# Substitutions in a minibinder against YsmB

A tyrosine in a loop of YsmB, an uncharacterized HTH-type transcriptional regulator from Bacillus subtilis, offers a binder both a ring to pack against and a hydroxyl for hydrogen bonding. An 80-residue minibinder meets it with its second and third helices.

Target: MTSKPLEHVADIEKSLRHIAAIIKQKGREILNQYAITPPQFVGLQWLYELGDMTIGELSGKMYLACSTTTDLIDRMQKNELVERVKDPADRRVVRIHLLPEGERIIQEVITKRQEYLRDMFESFTDEEIAIFEKSLMKLQHEMKRK

Starting binder: GVFLAFGYNPQPPEPGKFKGMNPDILDDAEEELEKAIDPLDDRIARAERDGSLSPEDLRHARAFRDMLREYLDILRRDRQ

The two are predicted to dock like this:
């Protein structure tokens, strides 16, 4: 395998950081439509990505105390974004489950980010987009493997 | 994995987001942010002393705390 020039890697790393920040900023327009706090949004994101979670698991992911996380979940449940359900393998365990409205909010953020990318790709040829996707998926695969 | 370093932190809201919102909803949001920030500060300070978070986790916790503070600041300014 040939060594990759350090200059290209530095430029790629910088570009990835900036692209990620821009995409996240575009999702903010959707969040402005909802009375959702950042802790609620982060909690919804974890539930969307990892599925049903206990209060303990969410607290760990969010770096919050369990009591604070419980209050957060109570507020989201009151607004019908999440609900408590029994773990199918152990009914003594309660997990937090994402409800359709909570899922819809996260999906709209994703959709907004994707619409922005579609607009940005209008200046690209189909071939350029295909190469870009292939290279990104290869990098993502390497990052997950290692 | 979609929550790798790129996905943890929502952006702060635009100034003006909270104008005209139900005051009871804003009271709840302000209280929730205050209750989250203090334990988060304590967790960060503890990790700085005893190394109980990895450098990556500590960076993420600090970024989250900073974003919560900015959000709260915007909320309070909008309520004036």

Every structure and outcome here is a prediction, with no measured affinity behind it. Each step alters the working design, the best-ranked binder so far.

## Step 1

Problem: Binder P12 makes a backbone hydrogen bond to target R28, K17 touches target N32, and D57 hydrogen-bonds to target Y63. What does P12Q/K17S/D57M do?

Solution: The ranking holds, and the start remains the working design. None of the new residues is placed reliably, so contacts cannot explain this tolerance.

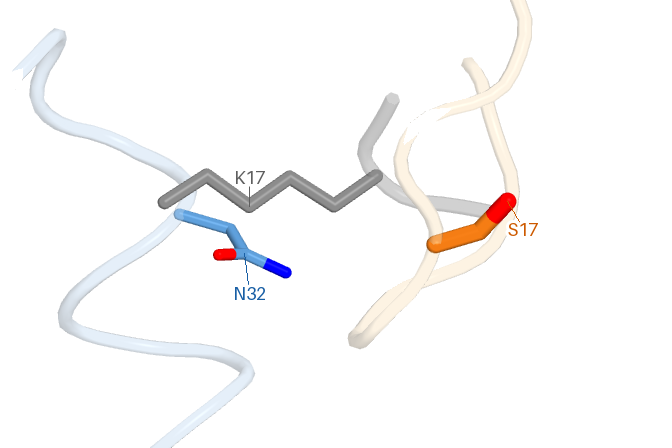
K17S near target N32, with the old binder overlaid on the new pose, the old side chain gray, the new orange and the target's residues blue. Here and below, any dashes link polar atoms that lie close in one sampled model; some don't hold up in repeat predictions, and the text doesn't count them.

## Step 2

Problem: Binder G1 has no stable partner, and V2 grazes target E49. How does G1P/V2S fare?

Solution: Predicted affinity is about level, and neither substitution is kept. P1 rests on target W46 and S2 brushes it, while binder L40 and H60 leave target Y63. Gains and losses may cancel.

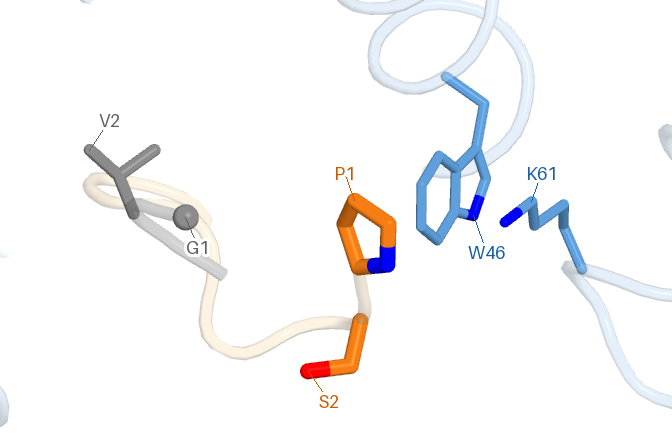
G1P/V2S, overlaid on the new pose, with target W46 and K61.

## Step 3

Problem: Binder F3, in helix 1, lies against target Q45, W46 and E49, and K17 against target N32. What follows from F3N/K17T?

Solution: It ranks about the same and is set aside. N3 makes only glancing contacts, while T17 retains N32. The pose shifts and binder V2 and L4 reach target Y48, perhaps compensating for the lost ring.

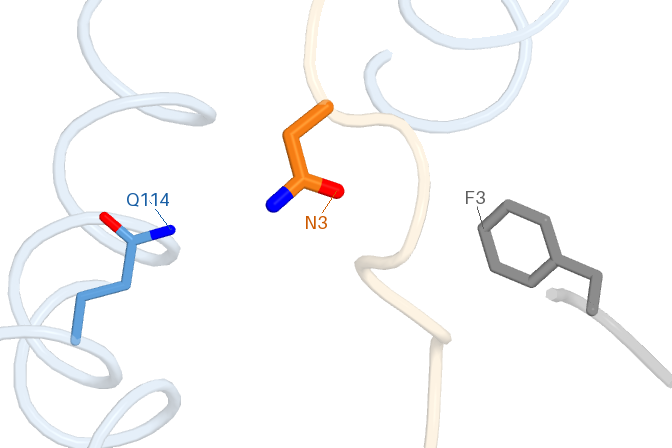
F3N, overlaid on the new pose, with target Q114.

## Step 4

Problem: Binder L4, in helix 1, makes no lasting target contact. Does L4F matter?

Solution: The ranking hardly moves, so leucine stays. F4 meets target W46 and E49, but binder F3 loses target Q45 and H60 loses target Y63, possibly offsetting the added packing.

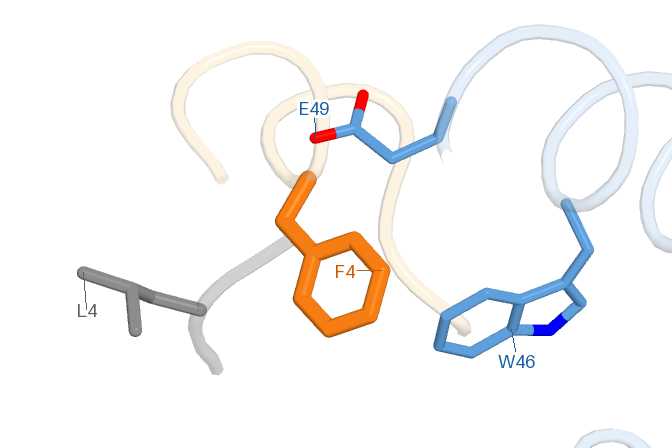
L4F, overlaid on the new pose, with target W46 and E49.

## Step 5

Problem: In binder helix 2, A29 skims target T37, and K35 forms a salt bridge with target D71 near the like-charged R75. What does A29I/K35R do?

Solution: Predicted binding is essentially unchanged, and the pair is dropped. I29 packs against T37, and R35 adds a backbone hydrogen bond to target T68. Arginine keeps both the bridge and the nearby like charge, so the electrostatics probably change little.

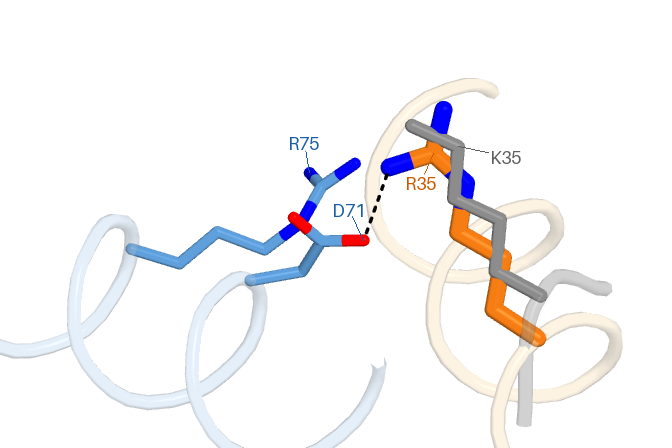
K35R with target D71 and R75.

## Step 6

Problem: Binder A29 only just reaches target T37. How does A29I fare alone?

Solution: It ranks level and is not kept. The larger side chain again settles on T37, which appears insufficient by itself.

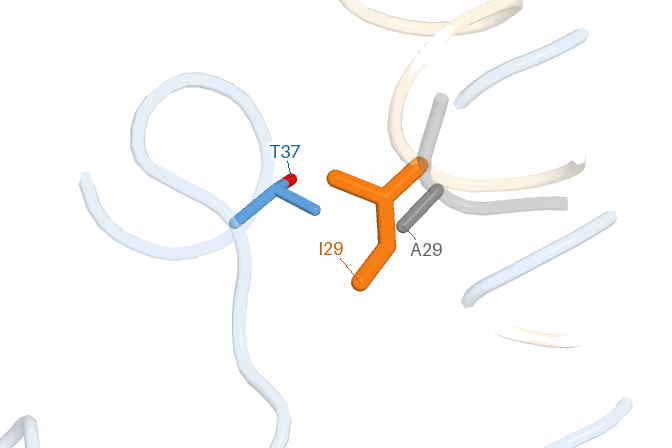
A29I with target T37.

## Step 7

Problem: Binder F3 contacts target Q45, W46 and E49, and K17 contacts target N32. What about F3I/K17N?

Solution: Predicted affinity holds steady, and the working design stands. I3 merely grazes target K24, while N17 hydrogen-bonds to N32. Binder V2 and L4 take over the ring's former partners, suggesting an adaptable N-terminus.

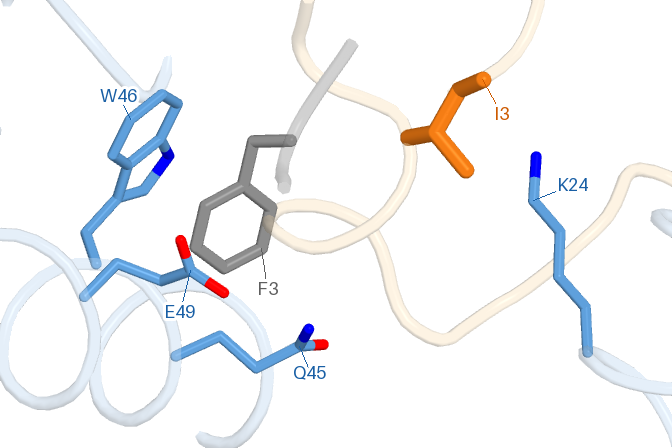
F3I with target K24, Q45, W46 and E49.

## Step 8

Problem: Binder Y71, in helix 3, rests on target P38. What is the effect of Y71M?

Solution: Predicted affinity falls, so tyrosine stays. The position of M71 is uncertain. Aromatic rings pack well against proline, and a flexible methionine may be a poor replacement.

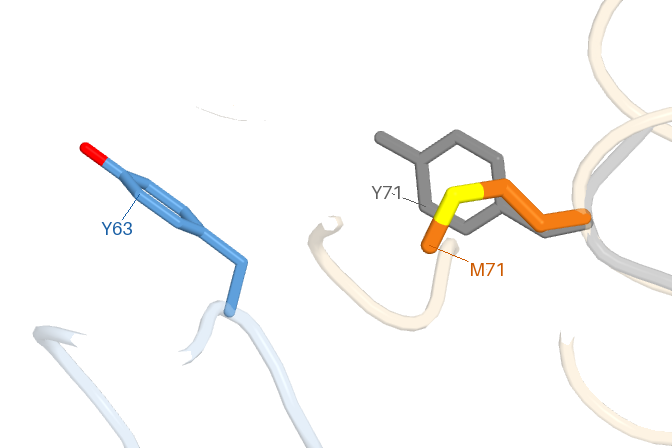
Y71M, overlaid on the new pose, with target Y63.

## Step 9

Problem: Binder V2 brushes target E49, E14 forms a salt bridge with target R28, and M67 lies on target P38. How does V2S/E14N/M67D rank?

Solution: It ranks much the same and is not adopted. In a shifted pose, S2 grazes target K144, N14 hydrogen-bonds to R28, and D67 has no stable partner. New hydrogen bonds from binder G1, N9 and Q11 may cover the losses.

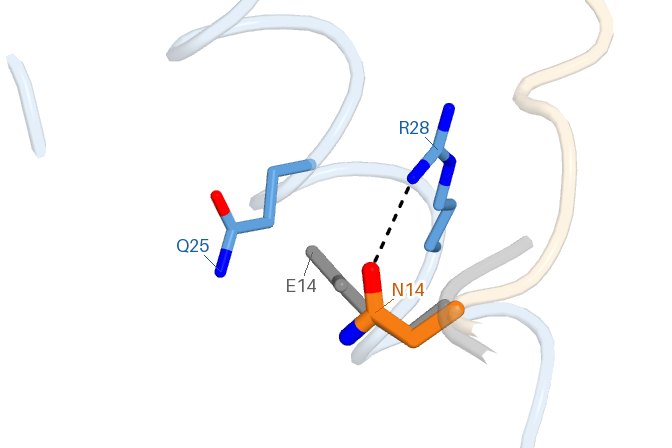
E14N, overlaid on the new pose, with target Q25 and R28.

## Step 10

Problem: Binder E32, in helix 2, hydrogen-bonds to target T37 and Q40 and also touches L72 and R75. What does E32S do?

Solution: It is predicted to weaken binding and is discarded. S32 cannot be placed with confidence, but serine is probably too short to span these partners, and it lacks a charge to complement R75.

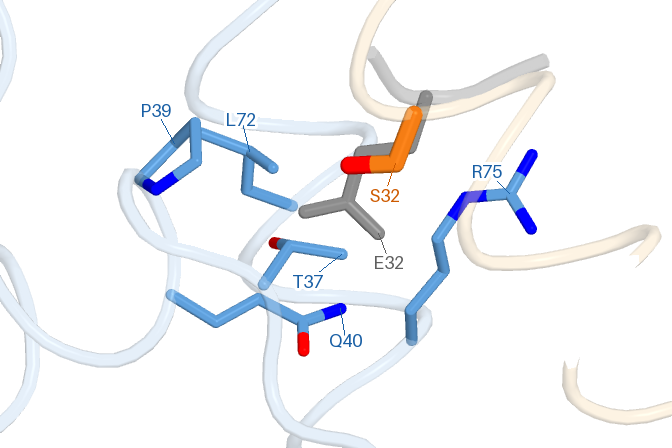
E32S with target T37, P39, Q40, L72 and R75.

## Step 11

Problem: Binder G1 lacks a steady partner, while binder A29 and P39 lightly touch target T37 and T68, respectively. What follows from G1P/A29I/P39S?

Solution: Predicted affinity rises sharply, and this becomes the working design. P1 grazes target W46, and I29 sits on T37. S39 fits against target L64 and T68 and hydrogen-bonds to the backbone of A65, while binder L53 reaches target Y63.

Replacing proline may relax helix 2 while supplying a hydrogen-bonding group. Since the other substitutions brought no gain in earlier steps, P39S is a plausible contributor, but it is never tested alone and the combination may be needed.

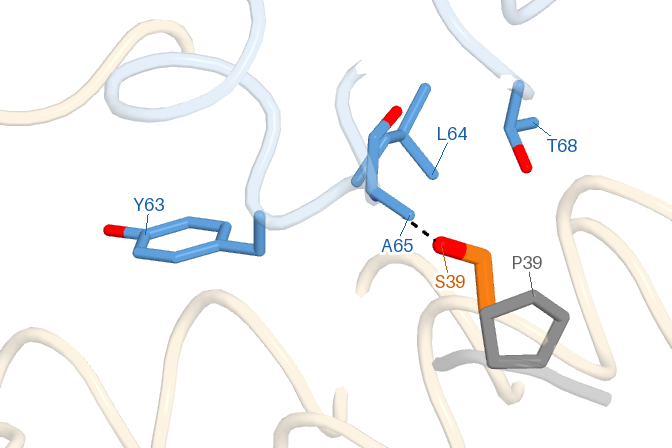
P39S with target Y63, L64, A65 and T68.

## Step 12

Problem: Binder loop residue K17 now both touches and hydrogen-bonds to target N32. How does K17Y compare?

Solution: It ranks slightly better and is carried forward. Y17 lies against N32 and hydrogen-bonds to its backbone, while binder Q11 gains a backbone hydrogen bond to target R28. Variants with serine, threonine or asparagine here were level, so the ring's broader surface may help.

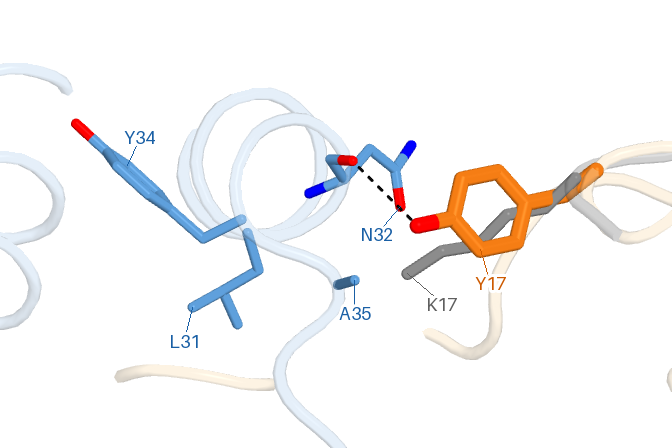
K17Y with target L31, N32, Y34 and A35.

## Step 13

Problem: Binder Y71 still sits against target P38. What does Y71V do?

Solution: The variant ranks worse and is dropped. V71 reaches P38, but the pose shifts, binder E32 loses its packing with target Q40, and binder Y8 and Q11 lose backbone hydrogen bonds. Together with Y71M, this suggests that the ring helps seat the binder.

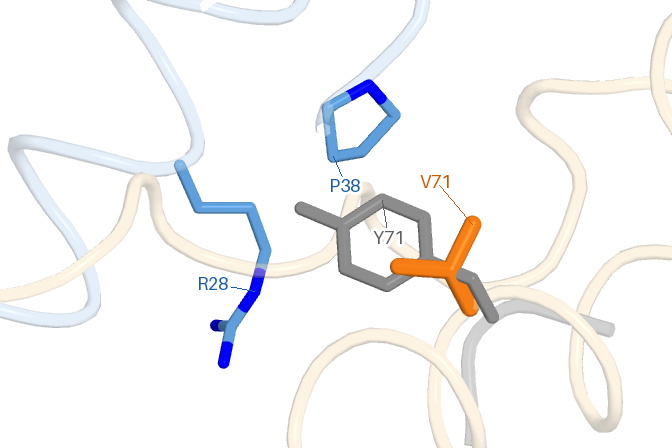
Y71V with target R28 and P38.

## Step 14

Problem: In the binder's loop, N9 skims target Q45, while Q11 touches target K24 and makes a backbone hydrogen bond to R28. How does N9I/Q11L fare?

Solution: Predicted affinity rises slightly, and both substitutions are kept. I9 brushes K24. L11 preserves the glutamine's contacts and adds target Q25, while binder P10 reaches target L31. Extra nonpolar packing may outweigh a lost hydrogen bond between binder Y8 and target Q45, though neither substitution is isolated.

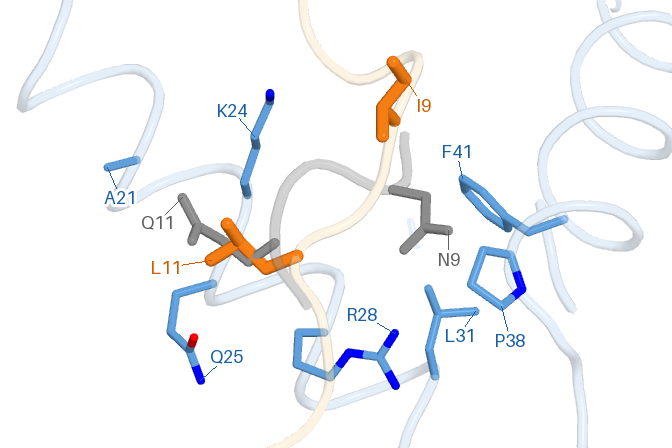
N9I/Q11L with target A21, K24, Q25, R28, L31, P38 and F41.

## Step 15

Problem: Binder K35 pairs with target D71. What does K35R do by itself?

Solution: The ranking is about even, so lysine stays. R35 forms the same salt bridge, suggesting that either positive side chain serves.

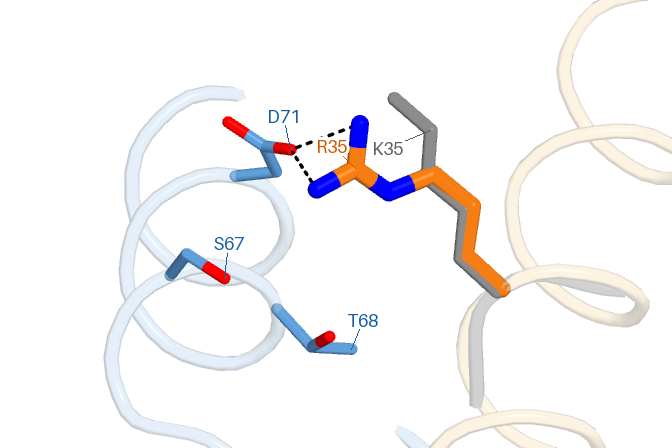
K35R with target S67, T68 and D71.

## What the target wants

The best design, from step 14, carries G1P/N9I/Q11L/K17Y/A29I/P39S. It ranks far better than the start, and its interface is predicted with confidence.

Final binder: PVFLAFGYIPLPPEPGYFKGMNPDILDDIEEELEKAIDSLDDRIARAERDGSLSPEDLRHARAFRDMLREYLDILRRDRQ

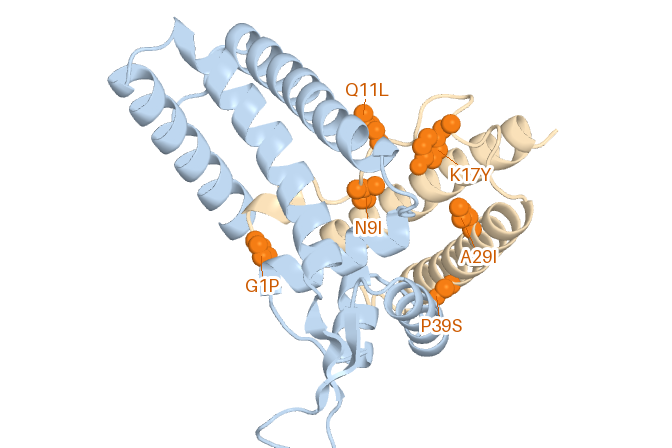
The final complex, with the target pale blue, the binder pale orange and side chains that differ from the start as orange spheres.

In binder helix 2, the predictions favor glutamate at 32, reaching target T37, Q40 and R75. Beside it, binder E31 pairs with target R75, and lysine or arginine at 35 with target D71. The largest gain comes with a small, polar serine at 39, introduced together with isoleucine at 29 and proline at 1.

In helix 3, they favor tyrosine at 71 against target P38, with nonpolar binder F64, M67 and L68 covering the patch formed by target P38, P39 and V42. Binder L40, R43, L53, D57, H60 and A61 surround target Y63, although none is tested alone. Smaller predicted gains come from the long loop, with tyrosine at 17 and nonpolar side chains at 9 and 11 together.

The predictions argue against shortening E32 to serine or trading the ring of Y71 for a nonaromatic side chain, and they show little reward for changing helix 1.